Designing a minibinder against an IrrE N-terminal-like domain

The target is a bacterial protein containing an IrrE N-terminal-like domain. Its binding site combines an exposed beta strand with neighboring helices and loops. All structures here are models, so every effect on binding is a prediction rather than a measurement.

Target sequence: MALRRGFKSEANKYAKEMRVELGRQSYEPLCPWELARLLEIPILPLSEFSVSDPQAVSVLSNGAQDKFSAVSVFKGRKRLIVHNDAHHPYRQAANIAHELSHAILLHPPTPPFTGDGERNFNSEVRSMEEEANWLGPALLVSEEAALHIVRNKMSLSFASELYTASEQLITMRINVTGARKRANRFRGPK

Starting binder, 65 residues: MKDYEVEAKYGNLQITQRFSKVSKEQIPYASRAVIKYLIKNGDKYGFDYTEEELEELREIVKSLQ

The predicted pose of the binder on its target:
């Protein structure tokens, strides 16, 4: 995974700025649904389509419930997100945070390959996905949140519930931010 | 997090579908459901359409049946 120099610092600045806009401290949980409202990006659950296309909802939620994550739809500058609300809430939050990361980073829609069907990623699209793969988790668990978790000696299960994120995501954020090392540097209370 | 993306254009809509595993059978269903919903409800979300655009989207929905 290759991120441009300075991206990780920039990502945490976004995670903090979004918290400020939501009236939250830098270490507090961030709700991706509230963030979507702030960004004026509609979030629709897949089940919203049950009346208009019950067959599609059934196929996407039952037949391959672990496979379908989300749809981003663009018309000009307008964007909306449809997510699979049959997934576990932590997975839903992660999927939405990932989509919102593209919006925050001003990633354009993938350039269309008109005429002949599906398009493969190019190096530019791959770079944008790597950025969203980093920022999404950072939105849910900022560097300050990871430090807060360690300093307060939160169990993984408690932190997971508080931040609406899997224990694996919490662990990854603690590791990649160096939160344990930072907690020792300040000699904080146990 | 490993997701697979399928990108497509339908008239003036660009649609990105994300899967944890690629499922070609699901691709038409997600596109169809979204387009049908937006034909009726898109104005609520600022997705303004001319009548020509709406007719094009209706034809696309038929092709995804």
């Amino acid at each position: 995974m290759a991120l441009r120099r300075g991206f990780k610092s920039e990502a945490n600045k976004y995670a903090k700025e979004m918290r400020v806009e939501l009236g939250r401290q830098s270490y507090e949980p961030l709700c991706p649904w509230e963030l979507a409202r702030l960004l004026e990006i509609p979030i629709l659950p897949l089940s919203e389509f049950s009346v208009s296309d019950p067959q599609a909802v059934s196929v996407l939620s039952n037949g391959a419930q672990d496979k379908f994550s989300a749809v981003s739809v663009f018309k000009g500058r307008k964007r909306l997100i449809v997510h699979n609300d049959a997934h576990h809430p932590y997975r839903q939050a992660a999927n939405i945070a990932h989509e919102l990361s593209h919006a925050i980073l001003l990633h354009p829609p993938t350039p269309p390959f008109t005429g002949d069907g599906e398009r493969n990623f190019n190096s530019e699209v791959r770079s944008m996905e790597e950025e969203a793969n980093w920022l999404g988790p950072a939105l849910l668990v900022s560097e300050e949140a990871a430090l807060h978790i360690v300093r307060n000696k939160m169990s993984l299960s408690f932190a997971s519930e508080l931040y609406t994120a899997s224990e694996q995501l919490i662990t990854m954020r603690i590791n990649v931010t160096g939160a344990r090392k930072r907690a020792n540097r300040f000699r904080g209370p146990k | 997090m490993k997701d697979y993306e399928v990108e497509a254009k339908y008239g003036n809509l660009q649609i990105t579908q994300r899967f944890s595993k690629v499922s070609k059978e699901q691709i038409p269903y997600a596109s169809r459901a979204v387009i049908k919903y937006l034909i009726k409800n898109g104005d609520k979300y600022g997705f303004d359409y001319t009548e020509e655009e709406l007719e094009e989207l209706r034809e696309i929905v038929k092709s995804l049946q």

The binder's second strand pairs with the target strand running from Ser69 to Lys75, while its first helix lies against the target's Asp53, Leu60 and Phe68. Each candidate is made from the best design so far, called the parent sequence, and compared with it.

1. N12Q+Q14Y changes the binder's loop residue Asn12, which rests on target Lys75, and strand residue Gln14, whose backbone pairs with target Phe74. The predicted binding outcome is a wash. The binder shifts: Gln12 takes over the Phe74 pairing, while Tyr14 pairs with target Ser72 and lies against Phe74 and Pro109. The strand seems to trade one register for a comparable one.

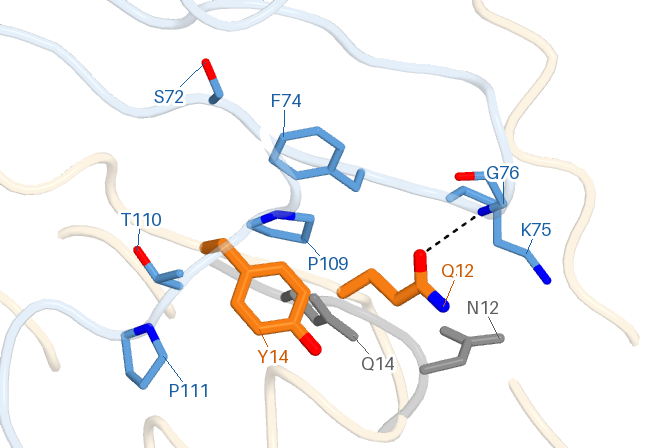
Q14Y and N12Q near target Ser72, Phe74, Lys75 and Pro109, with old side chains gray, new ones orange and target residues blue. The close-ups each come from a single predicted structure, whose polar contacts are dashed; the text counts only contacts that most of the models share.

2. A30K+Y37M alters the binder's first helix, where Ala30 sits against target Leu60 and Phe68, and Tyr37 touches Leu44 and Phe49 and hydrogen-bonds to Glu48. Predicted affinity falls sharply. The binder moves, Lys30 reaches the backbone of target Val59 and Leu60, and Met37 lacks the hydrogen bond. A long, charged side chain probably fits poorly in alanine's place, though either mutation could contribute.

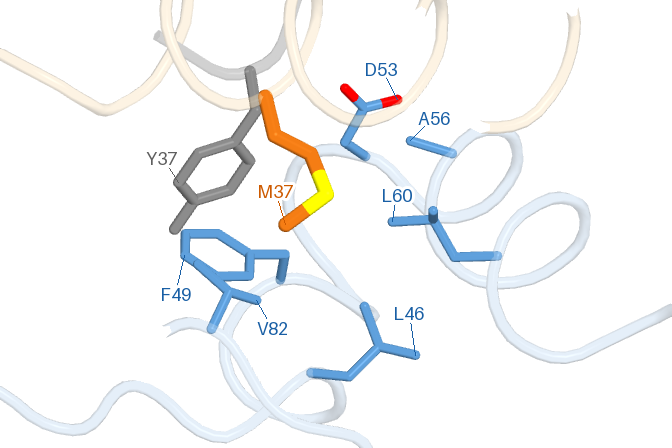
Y37M near target Leu46, Phe49, Ala56 and Leu60, with the old binder laid onto the new pose.

3. I27K+A30S+F47N replaces the binder's Ile27, a helix residue with no stable contact, Ala30, and loop residue Phe47, which nestles among target Val73 to Lys75 and Lys78 to Leu80. The computed call is strongly unfavorable. No reliable bound arrangement emerges. Making two nonpolar contact residues polar is a plausible cause, but the mutations cannot be separated.

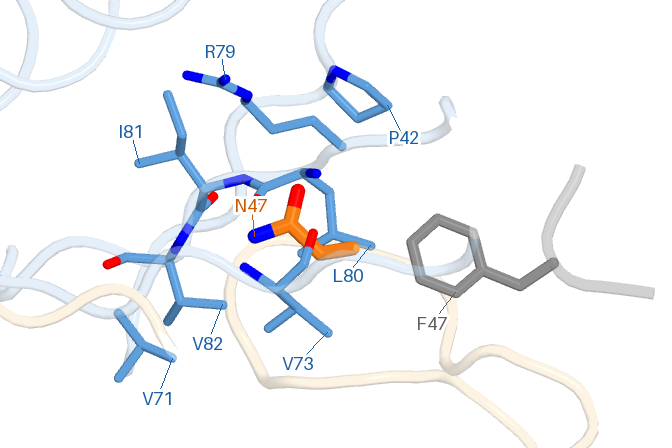
F47N near target Val73, Arg79 and Leu80, with the candidate laid onto the parent's pose.

4. Q17I+A33H changes the binder's strand residue Gln17, which grazes target Ala70 and Val71, and helix residue Ala33, which abuts target Asp53. The binder is expected to bind far less avidly. Ile17 meets Val71 and His33 hydrogen-bonds to Asp53, but the pose moves and binder Arg32 loses its salt bridge to Asp53. The larger histidine may push the helix out of place.

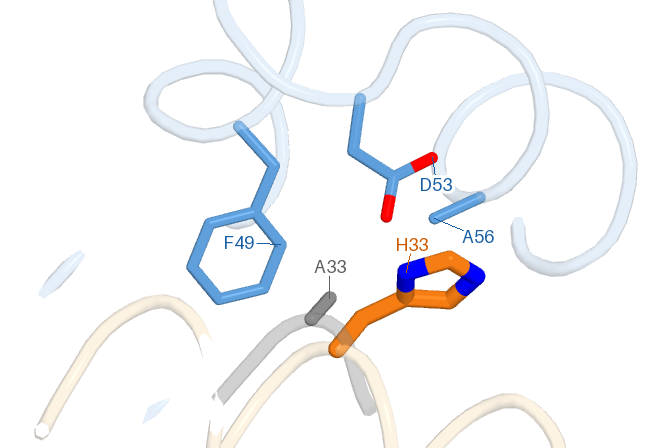
A33H beside target Phe49, Asp53 and Ala56.

5. E5N+Y37M replaces Glu5, in the binder's first strand and close to the like-charged target Glu129, along with Tyr37, the partner of target Glu48. Against the parent sequence, the modeled result is a draw. Asn5 hydrogen-bonds to Glu129, and Met37 touches target Leu44, Phe49 and Leu80. Methionine's acceptance here points toward A30K as the trouble in candidate 2, although E5N could be masking a cost.

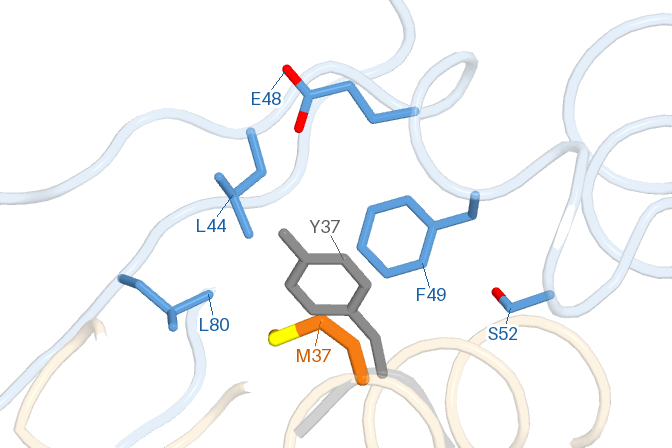
Y37M among target Leu44, Glu48, Phe49 and Leu80.

6. N12T+Q26K modifies the binder at Asn12, next to target Lys75, and at helix residue Gln26, which leans on target Leu60. Predicted affinity holds steady. Thr12 keeps its contact, while Lys26 lies along target Val59 and Leu60 but approaches the positive Lys67. Extra packing and charge repulsion may cancel.

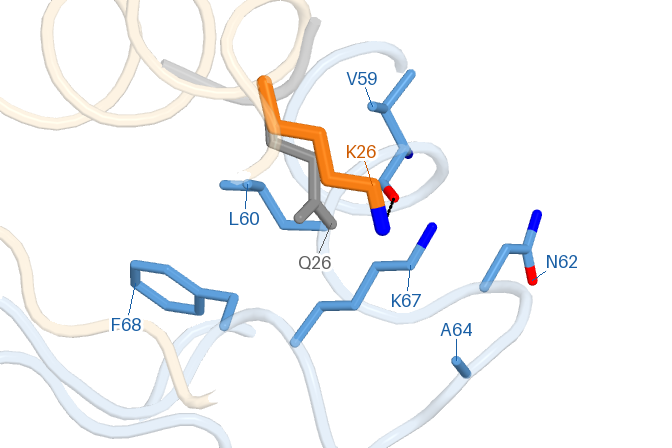
Q26K near target Val59, Leu60 and Lys67.

7. E7A+I15R involves both binder strands: Glu7 hydrogen-bonds to target Thr110, and Ile15 contacts target Val73. The computed verdict is neutral. Ala7 has no lasting partner and Arg15 only brushes target Phe74 and Pro109. In the shifted pose, however, binder Lys24 and Ile27 reach target Phe113, which may compensate.

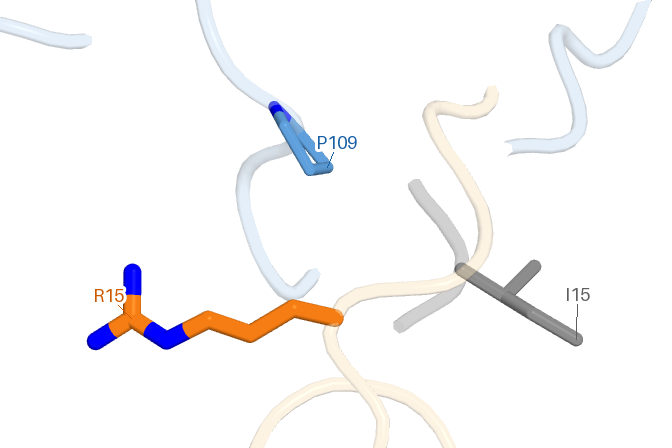
I15R near target Pro109, with the old binder laid onto the new pose.

8. R32I+F47E replaces the binder's helix residue Arg32, which forms a salt bridge with target Asp53 and a hydrogen bond with Gln55, and Phe47, set against target Val73 and Leu80. The model suggests much weaker binding. It finds no dependable placement for the binder. Glutamate might seem suited to the nearby lysines and arginine, but this patch probably needs a nonpolar ring. Losing the salt bridge may also matter.

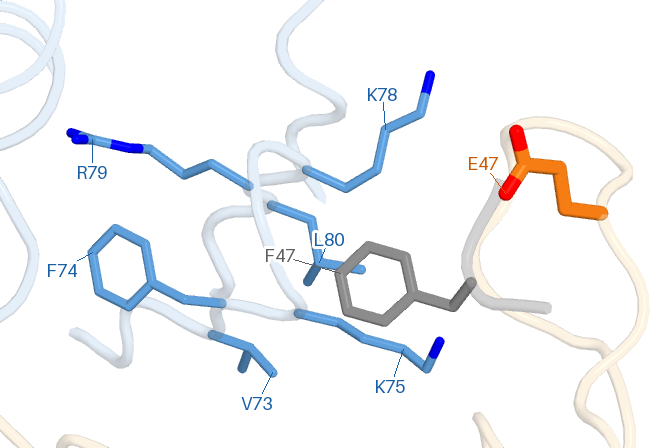
F47E near target Val73, Lys75, Lys78 and Leu80, with the candidate laid onto the parent's pose.

9. G11Y+T16S changes the binder's Gly11, a loop residue without a regular partner, and Thr16, whose backbone pairs with target Ser72. The predicted outcome is a wash. Tyr11 finds no partner either, and Ser16 gives up the pairing as the binder shifts. Binder Lys24 and Ile27 again reach target Phe113, perhaps offsetting that loss.

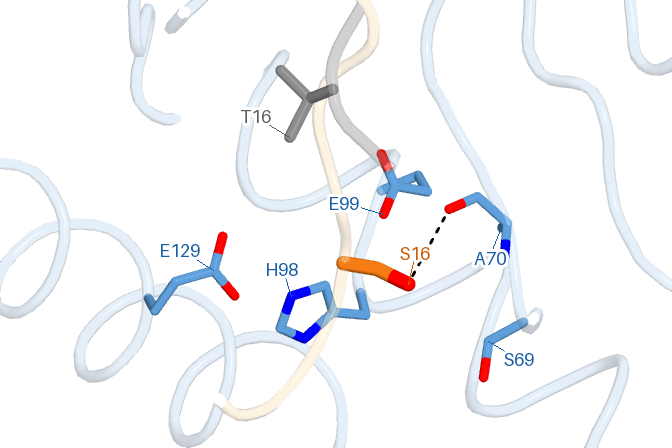
T16S near target Ala70, His98, Glu99 and Glu129, with the old binder laid onto the new pose.

10. M1I+A30D alters the binder's first residue, which has no consistent contact, and Ala30, facing target Leu60 and Phe68. Modeled affinity drops steeply. Neither new residue holds onto the target, and binder Gln26 also leaves Leu60. Aspartate is the likelier cause, since burying a charge against hydrophobic side chains is costly.

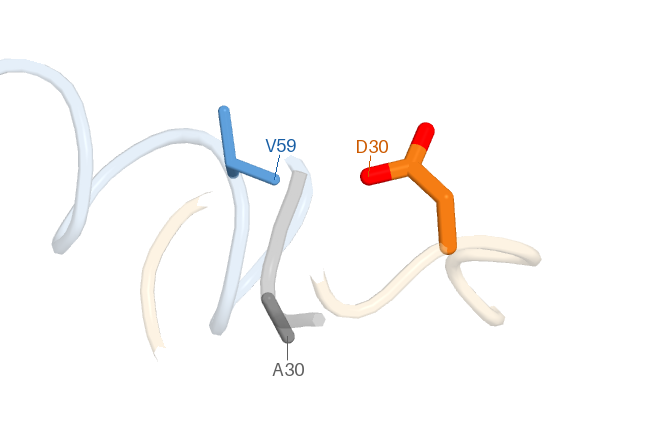
A30D near target Val59, with the old binder laid onto the new pose.

11. L13F+Y49F places phenylalanine at the binder's strand residue Leu13 and loop residue Tyr49, both touching target Lys75. The predicted effect on binding is neutral. Both rings keep that contact, suggesting that the lysine's hydrocarbon stem accepts various nonpolar neighbors and has little use for the tyrosine hydroxyl.

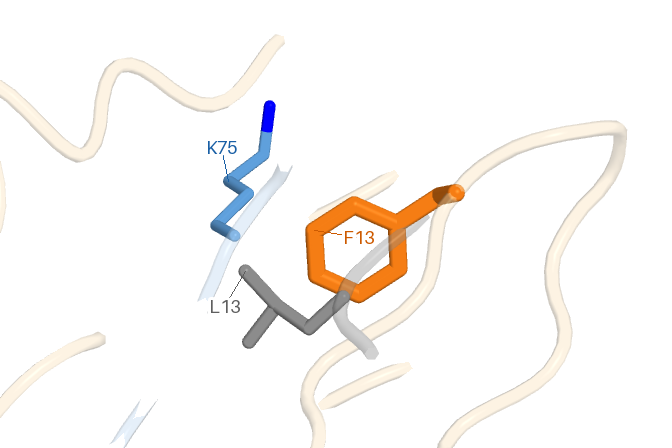
L13F beside target Lys75, with the old binder laid onto the new pose.

12. E5I+I15F+Q26L changes the binder's Glu5 near target Glu129, Ile15 on target Val73, and Gln26 on target Leu60. The binder is expected to bind more avidly, and this becomes the parent sequence. Ile5 meets target Pro111, Leu26 touches Leu60 and Lys67, and Phe15 has no stable contact. Nonpolar packing at positions 5 and 26 may explain the gain, since polar replacements there brought none, but no mutation is isolated.

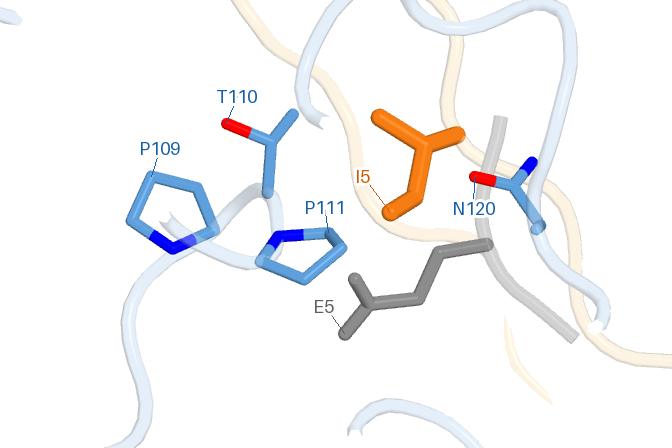
E5I near target Pro109, Thr110 and Pro111, with the old binder laid onto the new pose.

13. N12S+T16V acts on the new parent sequence, where binder Asn12 has no steady partner and Thr16 pairs with target Phe74 and touches Pro109. The computed outcome is a tie. Ser12 stays free, while Val16 keeps threonine's contacts and adds target Thr110. Valine's similar shape probably makes it an adequate substitute in this register.

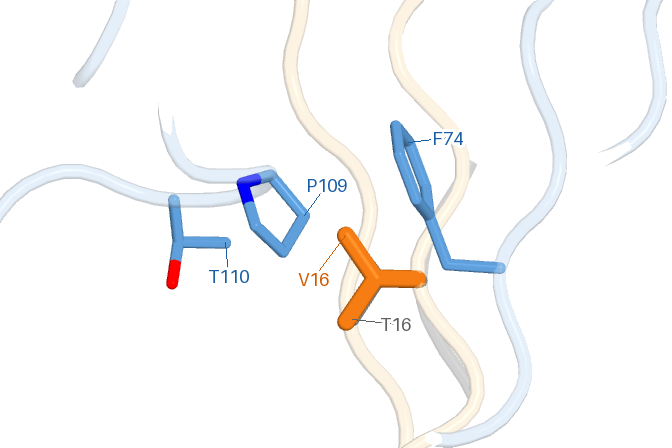
T16V beside target Phe74, Pro109 and Thr110.

14. T16V+Y49F modifies the binder at Thr16, on target Phe74 and Pro109, and at Tyr49, on target Lys75. Predicted affinity stays level. Val16 behaves as before and Phe49 remains against Lys75, although binder Asp48 loses its backbone hydrogen bond to that lysine. Neither hydroxyl appears important in this pose.

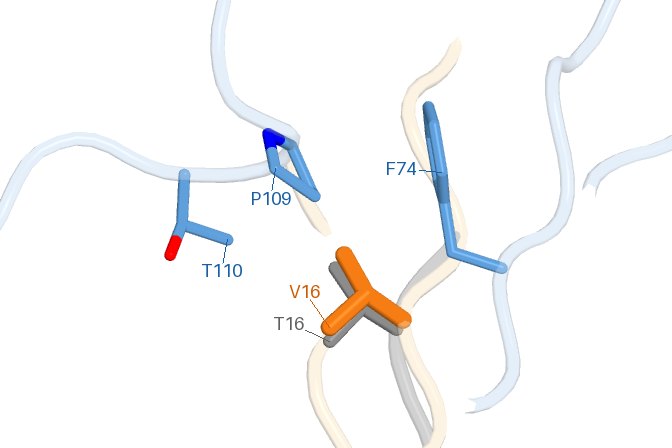
T16V near target Phe74, Pro109 and Thr110.

15. D3G+F47N+E53D replaces the binder's loop residue Asp3 near target Glu129, Phe47 in its patch around target Val73 and Leu80, and Glu53, which skims target Lys75 from the second helix. The modeled call is heavily unfavorable. Gly3 loses contact, binder Asp53 still skims Lys75, and Asn47 only grazes Lys75 and Lys78. Losing the ring's broad packing is the likeliest explanation, consistent with candidates 3 and 8.

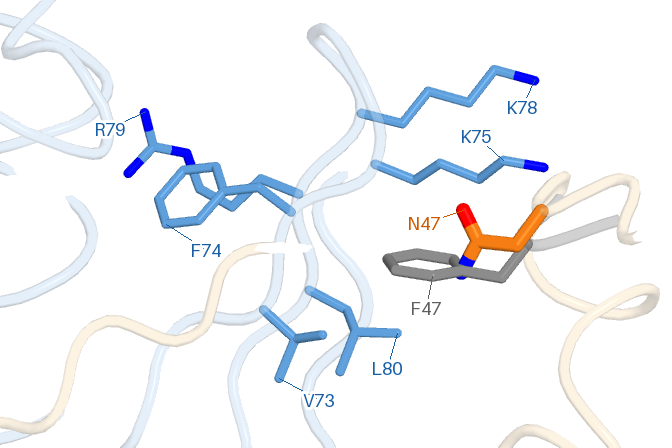
F47N near target Val73, Lys75, Lys78 and Leu80.

16. N12S+S23N changes two binder loop residues: the unengaged Asn12, and Ser23, whose backbone pairs with target Lys67. The prediction is for tighter binding, making this the parent sequence. Ser12 touches target Lys75, and Asn23 rests on Lys67 without the pairing. The pose shifts, bringing binder Ile5, Glu7 and Lys9 onto target Glu129, Thr110 and Pro112. This reseating may explain the gain, and the neutral result with N12S in candidate 13 hints that Asn23 contributes.

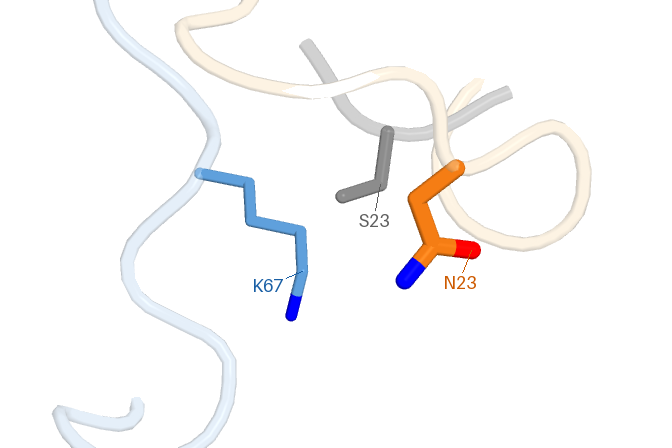
S23N beside target Lys67.

17. T16V+A30I alters binder Thr16, now paired with target Ser72 again, and Ala30, against target Leu60 and Phe68. The predicted outcome is a loss. Val16 touches target Pro109 but drops the pairing. Ile30 adds target Val71, yet binder Arg18 loses its hydrogen bond to target His102. Isoleucine may be too bulky, or valine may suit this register less well than the previous one.

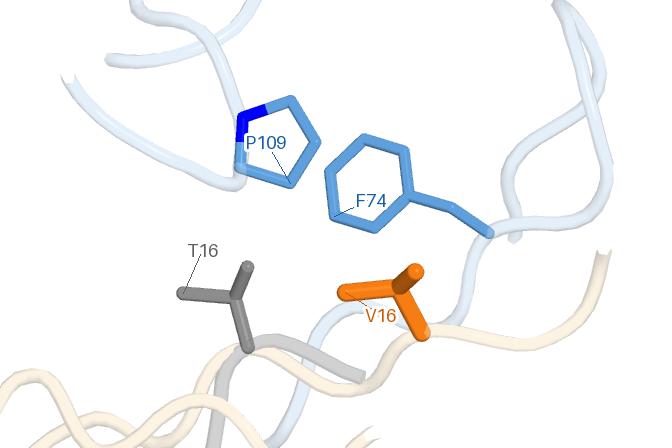
T16V near target Phe74 and Pro109, with the old binder laid onto the new pose.

18. D3K+T16V reverses the charge of binder Asp3, close to target Glu129, and replaces Thr16, the partner of target Ser72. Computed affinity falls sharply. Lys3 only brushes Glu129, forming no salt bridge. The binder shifts, Val16 lies on target Phe74 and Pro109, and both it and binder Arg18 give up backbone bonds to the target strand. Disrupted pairing probably contributes, though either mutation could cause it.

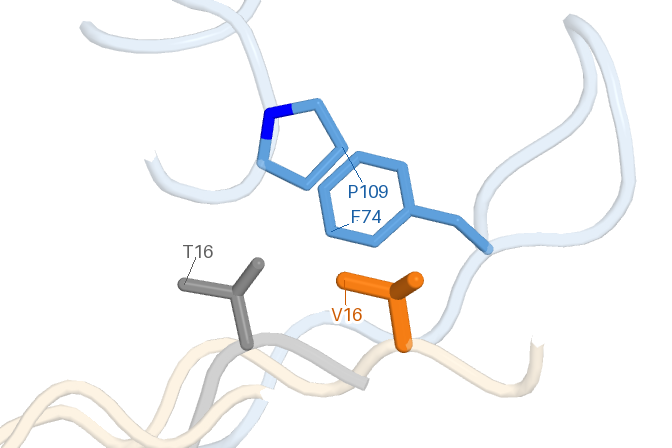
T16V beside target Phe74 and Pro109, with the old binder laid onto the new pose.

The best design overall is candidate 16, which carries E5I+N12S+I15F+S23N+Q26L. It is predicted to bind far better than the starting binder, with a confidently modeled interface.

Final binder: MKDYIVEAKYGSLQFTQRFSKVNKELIPYASRAVIKYLIKNGDKYGFDYTEEELEELREIVKSLQ

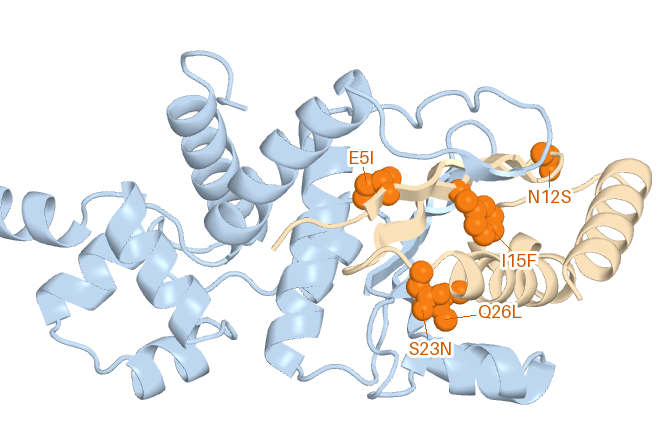
The final complex, with the target pale blue, the binder pale orange and side chains that differ from the start as orange spheres.

The predictions favor a binder whose Gln14, Thr16, Arg18 and Ser20 pair by backbone with target Phe74, Ser72, Ala70, Ser69 and Lys67. In the final model, Arg18 also forms salt bridges with target Glu99 and Glu129, though it is never mutated. Along the helix, the favored arrangement has small side chains at 30 and 33, with Arg32 and Lys36 meeting target Asp53 and Tyr37 against target Leu44 and Phe49. Position 47 appears to need a large nonpolar group such as phenylalanine. Nonpolar residues at 5, 15 and 26 come with a predicted gain as a set, while 12, 13 and 49 tolerate the modest changes tried.

The models argue against charge or bulk at 30, polar residues at 47, and probably enlargement at 33 or valine at 16 in the final pose. A new contact is seldom enough when the helix or strand loses its seating to make it.